The target was a response regulator from Leptolyngbya sp. PL-A3, possibly just one domain of it.

Target sequence: MPDSVYRILVVDDVLDNSFLLQTVLQAEGYEVECADNGQLALKKAELFSPHLILLDLMMPGMNGDEVVWKMQDSPNVSAIPIFLVTAYGESESIQSVEAHVEEIIHKPIDFENLLLRIKNLLVNKEIF

Starting nanobody, numbered sequentially rather than by antibody convention: EVQLVESGGGLVQAGGSLRLSCVASGITLDRDVVAWYRQPPGNERDWVATIYKSYPNYADSVKGRFTVSRDNAKNTLYLQMNSLEPEDTATYYCWDANREIWGQGTLVTVSS

Predicted structure:
């Protein structure tokens, strides 16, 4: 059984959302860092080297779609999988980036389903 | 009927303690992500603490002074507040994240 600690970066400008996700993810054994804007997210993606980014789509200033594009342009972070978190009414905003993200997670977040998807991506896949 | 009902608020002197309760009806809390928030007078609602299963998390401003817990048999969420300060004065709300349900709030006033 792999015993590596997986690192997850949570990007959401609403601190309440970030703290909820942090609590749930830490309870499941993940190491978690948070960023409250896209610029900080880009910086932390390099410094923290997360195995997964949970990225809120709608943020003031730099939206999640811009974050996705900027990460695609950065060779140090372009391979990090992204789960894009979005409200249901934002579906047309998703189309520009959905080919570049691993999953789309719709709000309200089904935490049990989210944890299963994360485990399937990070824990259940073989790493050689 | 689905509701969350907070109780235990009141007037307390600085340095004192209070224990807040949040009783759920019409739903069970045992597997939910549940939280305490507070709204100071004239200000925005702030996150205080979250609990998921037996794993709590706290805002920096209350860490070490407040303890969140729950009793699944009583379907109740608790907030033990120690070493209270005037800045803790607020209406305290419980929230179930899975169902997106708020309680009505309970007022805590900390006098200097």
């Amino acid at each position: 059984m792999p015993d590596s600690v997986y690192r997850i970066l949570v990007v959401d400008d609403v601190l309440d959302n970030s703290f909820l996700l942090q609590t749930v993810l830490q309870a499941e054994g993940y190491e978690v860092e948070c960023a409250d804007n896209g610029q900080l997210a880009l910086k932390k993606a390099e410094l923290f080297s997360p195995h997964l980014i949970l990225l809120d789509l709608m943020m003031p200033g730099m939206n999640g779609d811009e974050v996705v594009w900027k990460m695609q342009d950065s060779p140090n972070v372009s391979a990090i999988p992204i789960f894009l978190v979005t409200a249901y009414g934002e579906s047309e905003s998703i189309q520009s980036v959905e080919a570049h993200v691993e999953e789309i997670i719709h709000k309200p977040i089904d935490f049990e389903n989210l944890l299963l998807r994360i485990k399937n991506l990070l824990v259940n896949k073989e790493i050689f | 009927e689905v509701q969350l009902v907070e109780s235990g608020g009141g007037l307390v002197q600085a340095g004192g303690s209070l224990r807040l309760s949040c009783v759920a009806s019409g739903i069970t809390l045992d597997r939910d992500v549940v939280a305490w928030y507070r709204q100071p007078p004239g200000n925005e609602r702030d996150w205080v603490a979250t609990i998921y299963k037996s794993y709590p998390n706290y805002a920096d401003s209350v860490k070490g002074r407040f303890t969140v817990s729950r009793d699944n048999a009583k379907n109740t969420l608790y907030l033990q507040m120690n070493s209270l300060e005037p800045e803790d004065t607020a209406t305290y709300y419980c929230w179930d994240a899975n169902r997106e349900i708020w309680g009505q709030g309970t007022l805590v006033t900390v006098s200097s």

All structures and binding changes here were computed predictions, not measurements.

## Round 1

The nanobody's first edits were R to N at position 31 in CDR1, K to R at 53 in CDR2 and E to R at 100 in CDR3. The old residues' contacts were unknown, since the starting design could not be placed reliably. The variant was predicted to bind better and became the running best. R53 formed a salt bridge with target E28 and R100 lay against target P108, while N31 had no lasting partner. Shedding a negative charge may have suited this acidic target, though no edit was isolated.

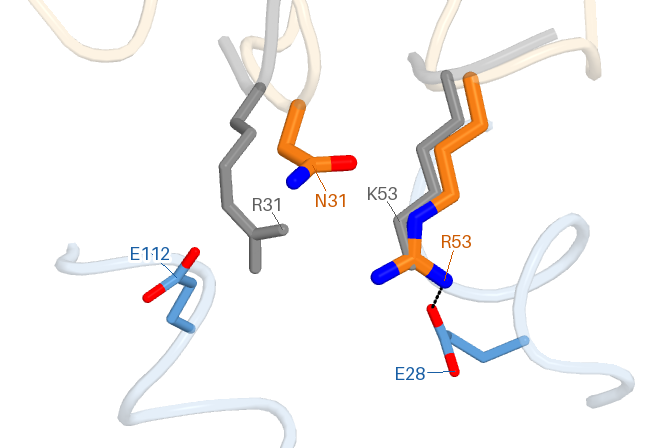
Binder edits K53R and R31N with target E28 and E112, showing old side chains in gray, new ones in orange and target residues in blue. Throughout, dashed lines are the polar contacts of just the one model drawn; the text goes by what most predictions agree on, which may be fewer bonds.

## Round 2

Next came Y to F at position 52 in CDR2 and R to H at 99 in CDR3. Y52 had rested on the target's helical V24 and A27; R99 had no regular contact. The predicted loss was large. The variant had no dependable placement, so no contacts could explain it.

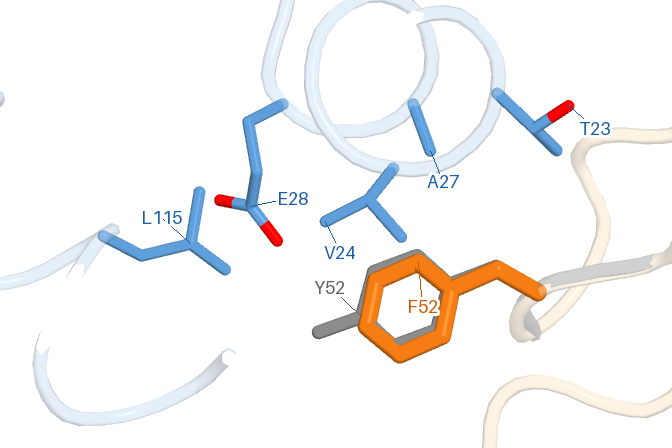
Binder Y52F, overlaid on the earlier pose, with target V24, A27 and L115.

## Round 3

Y to F at position 52 returned, with D to L at 32 in CDR1. Y52 covered target V24 and A27, whereas D32 held nothing consistently. This pair was expected to hurt badly. Again the binding mode was uncertain, and the shared loss of the tyrosine hydroxyl was only a suspect.

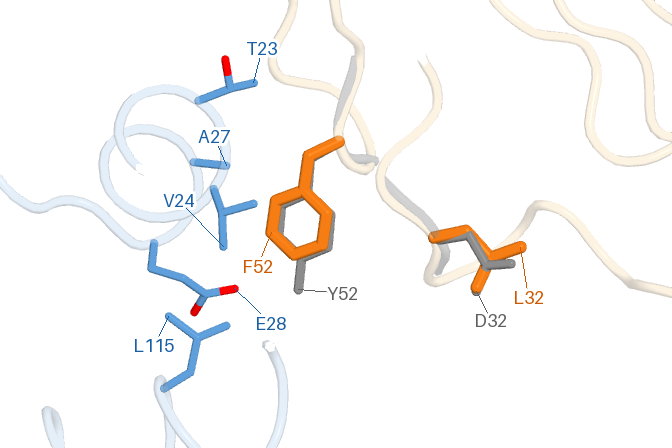
Binder Y52F and D32L, overlaid on the earlier pose, with target V24 and A27.

## Round 4

Y to F at position 52 was combined with R to A at 53 and A to G at 97 in CDR3. The old residues met target V24 and A27, E28, and F111, respectively. The predicted effect was strongly negative, and no clear complex emerged. Alanine could not keep the salt bridge and glycine offered F111 no side chain, so either might have contributed.

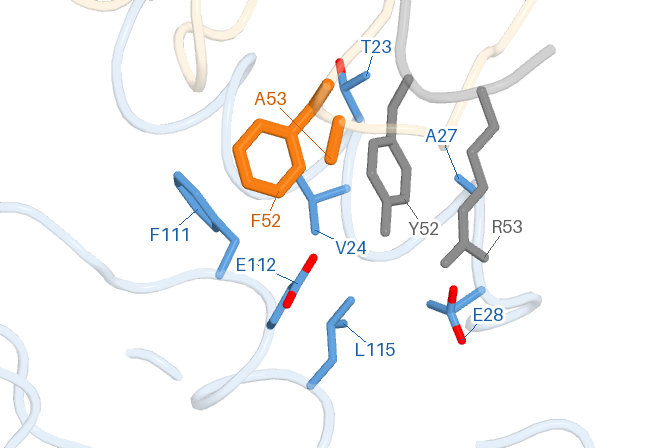
Binder Y52F and R53A with target V24, A27, E28 and F111.

## Round 5

Three CDR2 edits followed: Y to M at position 52, R to K at 53 and P to Y at 56. Y52 sat on target V24 and A27, R53 paired with E28, and P56 had no stable partner. The variant was predicted to bind far worse and could not be positioned with confidence. Lysine kept the charge, so charge at 53 alone was apparently not enough.

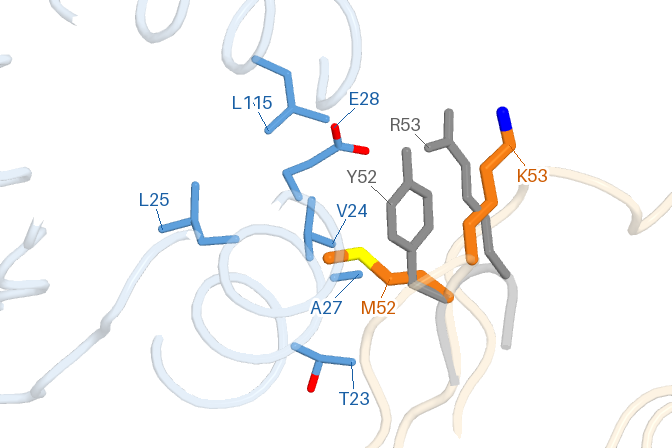
Binder Y52M and R53K, overlaid on the earlier pose, with target V24, A27 and E28.

## Round 6

This round made Y to F at position 52, Y to V at 55 in CDR2 and W to Y at 95 in CDR3. On the target, Y52 had touched V24 and A27, Y55 had touched Q26 and A27, and W95 had touched L20. The result was a predicted gain, and all three were carried forward. F52 kept its partners and reached target L115, V55 retained A27, and Y95 only grazed L20. A fully nonpolar ring plausibly suited that hydrophobic patch, but given rounds 2 to 4, its value seemed to depend on the accompanying edits.

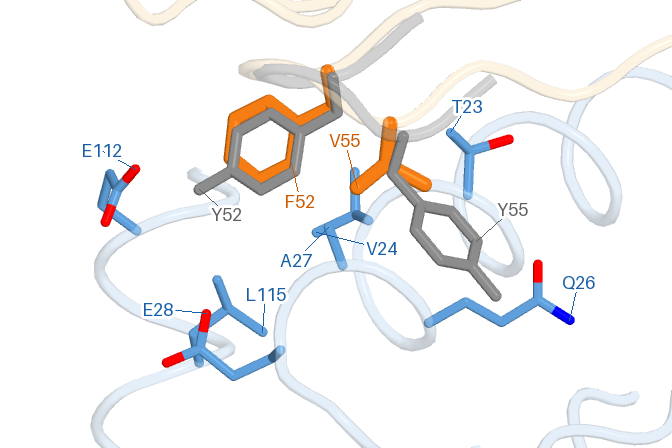
Binder Y52F and Y55V with target V24, Q26, A27 and L115.

## Round 7

The edits were P to T at position 56 and R to H at 99, neither of which had engaged the target consistently. Together they were expected to help, giving a new running best. The new side chains also stayed unengaged, but CDR2 contacts shifted. Binder V55 gained target T23 and Q26, while binder N57 traded its hydrogen bond to Q22 for one to Q26 and lost some packing against T23. Removing the proline may have let the loop settle differently.

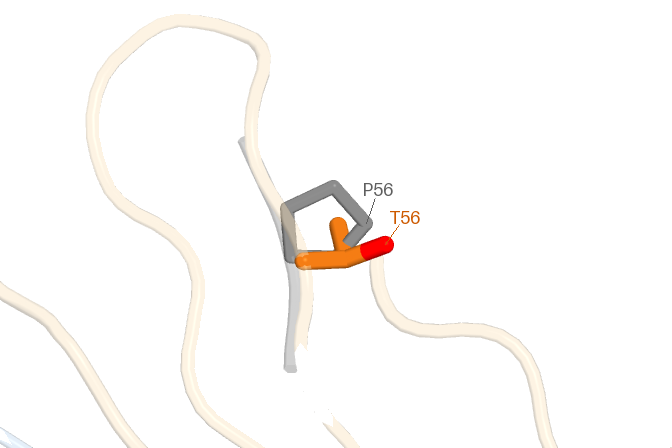
Binder P56T, with no target residue near enough to draw.

## Round 8

Leucine went in twice in CDR2: T to L at position 50 and F to L at 52. T50 had nestled against target L20 and T23, and F52 against V24 and A27. A large predicted loss followed, with no trustworthy placement. Leucine may have crowded the space at 50 or covered less than the ring at 52.

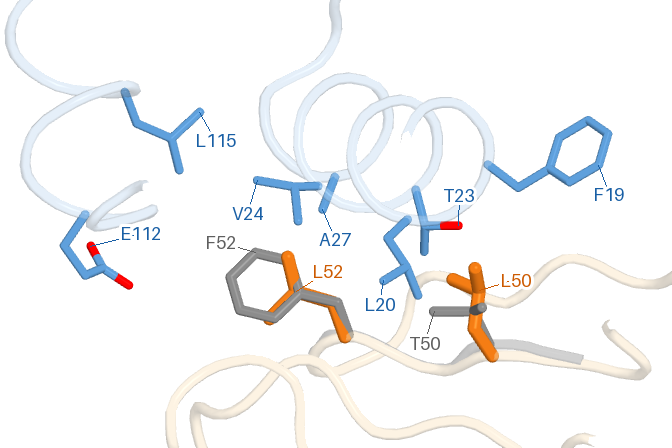
Binder F52L and T50L, overlaid on the earlier pose, with target L20, T23, V24 and A27.

## Round 9

Here the edits were V to I at position 33 in CDR1, F to W at 52 and A to D at 97. V33 had contacted target L20, V24 and F111, F52 had contacted V24 and A27, and A97 also met F111. The design was predicted to bind much worse, and its orientation was unresolved. Extra bulk, or a charge beside F111, could have disturbed this nonpolar patch.

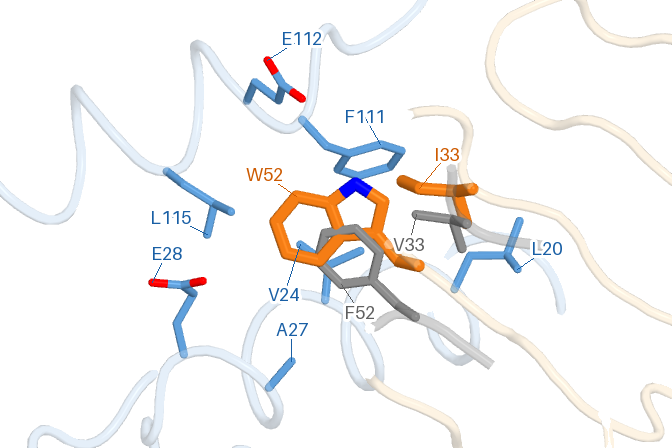
Binder F52W and V33I with target L20, V24, A27 and F111.

## Round 10

V to G at position 33 came with F to Y at 52 and N to S at 57 in CDR2. V33 and F52 had covered the target's hydrophobic patch around V24, and N57 had hydrogen-bonded to T23 and Q26. The predicted effect was heavily negative, leaving no credible binding mode. Tyrosine at 52 had been accommodated earlier, so the missing valine side chain and the shorter serine seemed likelier causes.

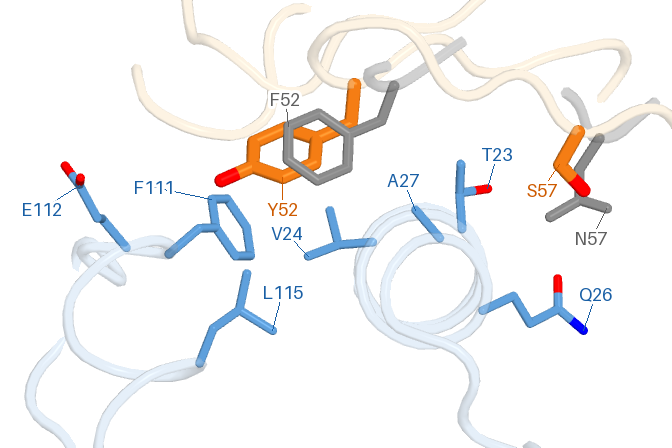
Binder F52Y and N57S with target T23, V24, Q26 and A27.

## Round 11

Two CDR1 edits were tried, D to L at position 32 and V to L at 34, where neither old residue had a persistent target contact. This brought a predicted gain, and both joined the running best. The leucines made no persistent contact either, so the interface did not explain it; an indirect effect on loop shape was possible.

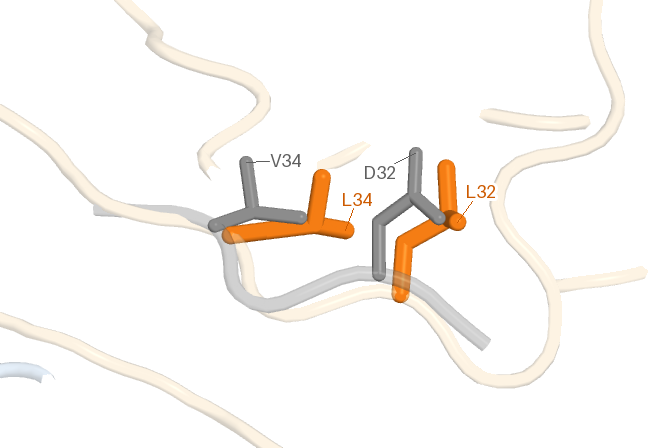
Binder D32L and V34L, with no target residue within drawing range.

## Round 12

The next set was R to G at position 53, N to D at 57 and R to T at 100. R53 had paired with target E28, N57 had bonded to T23 and Q26, and R100 had leaned on P108. These edits were expected to hurt severely, and the complex became ill-defined. Losing two positive charges while adding a negative one probably suited the acidic target poorly.

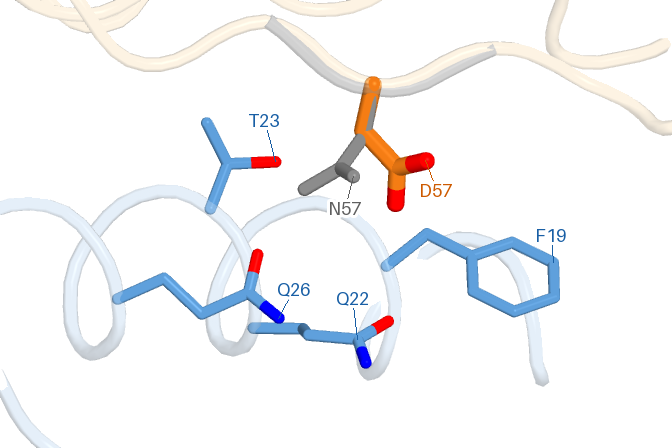
Binder N57D, overlaid on the earlier pose, with target T23 and Q26.

## Round 13

I to N at position 51 in CDR2 was paired with A to M at 97. I51 had only brushed target T23, while A97 sat against F111. The predicted loss was large. N51 still brushed T23, but M97 met L20 instead of F111, and binder V33 lost F111 too. The longer methionine may have disrupted that packing, although the polar residue at 51 could also have unsettled CDR2.

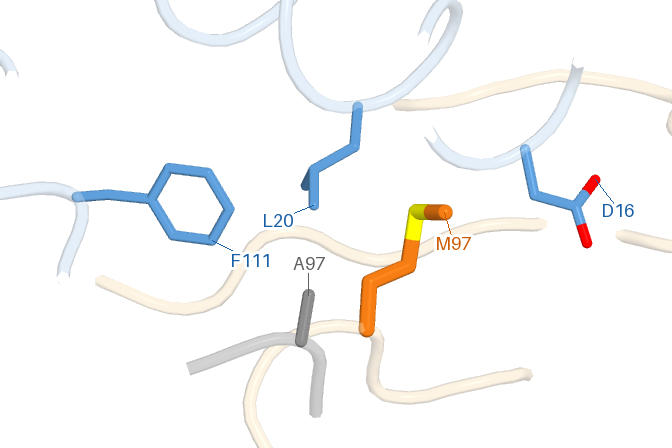
Binder A97M with target D16, L20 and F111.

## Round 14

CDR2 received T to H at position 50, I to E at 51 and N to Y at 57. All three old residues touched target T23, I51 only lightly, with T50 also reaching L20 and N57 bonding to Q26. The variant was predicted to bind far worse. Without a reliable complex, crowding by the two rings and the added negative charge remained guesses.

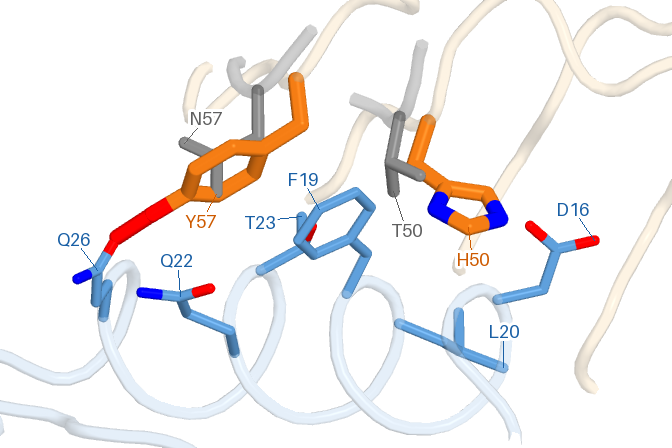
Binder N57Y and T50H with target L20, T23 and Q26.

## Round 15

The edits were T to N at position 50, F to L at 52 and N to T at 98 in CDR3. T50 had met target L20 and T23, F52 had met V24 and A27, and N98 had skimmed F111. The predicted effect was negative. N50 kept T23 and hydrogen-bonded to the target's F19 backbone, L52 kept both partners, and binder R53 gained a bond to the A27 backbone. However, N50 lost L20, and both T98 and binder A97 lost F111. The new hydrogen bonds apparently did not repay the lost hydrophobic contact.

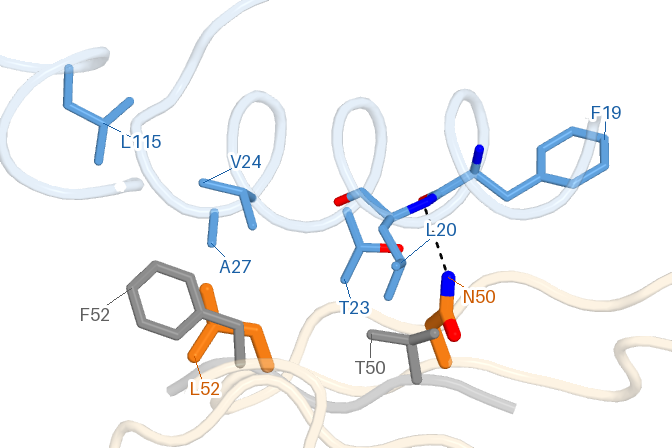
Binder F52L and T50N with target F19, L20, T23, V24 and A27.

## Round 16

F to A at position 52 was tried with R to K at 100. F52 had lain across target V24 and A27, and R100 along P108. The pair was expected to hurt. A52 touched only T23, which binder V55 lost, and K100 exchanged P108 for a hydrogen bond to the target's I109 backbone. Alanine was probably too small to cover the ring's patch, though the lysine may have shared the cost.

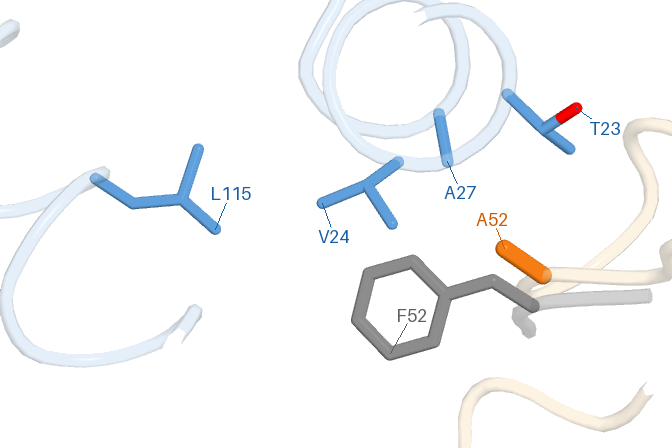
Binder F52A with target T23, V24 and A27.

## What the predictions favored

The best design overall came from round 11 and carried the edits of rounds 1, 6, 7 and 11. It was predicted to bind far better than the start, with moderate confidence in its interface.

Final sequence: EVQLVESGGGLVQAGGSLRLSCVASGITLDNLVLAWYRQPPGNERDWVATIFRSVTNYADSVKGRFTVSRDNAKNTLYLQMNSLEPEDTATYYCYDANHRIWGQGTLVTVSS

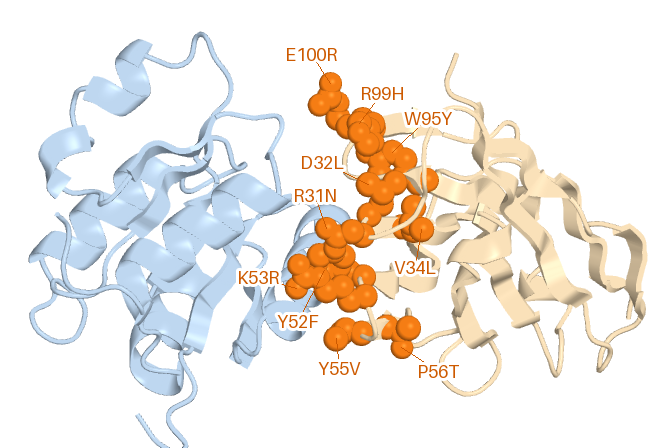
The final complex, with the target pale blue, the binder pale orange and side chains differing from the start as orange spheres.

The predictions favored closely fitted nonpolar side chains over the target's helical surface: binder V33 against V24 and F111, a small A97 against F111, the F52 ring over V24 and A27, and a compact V55 against T23, Q26 and A27. Binder T50 fitted beside L20 and T23. Two unedited framework residues added support, Y37 against target D16 and W47 against D16 and F19, with a backbone hydrogen bond to D16.

Around this core, the predictions favored a neutral amide at binder 57 for bonding to target T23 and Q26, arginine at 53 to pair with E28, and arginine at 100 against P108. They disfavored combinations that added negative charge at the interface, removed those arginines, resized 33, 50 or 97, or gave up the ring at 52. Because every edit came with others, these preferences were inferences, but the pattern argued for preserving contact with target L20, V24 and F111 ahead of adding hydrogen bonds.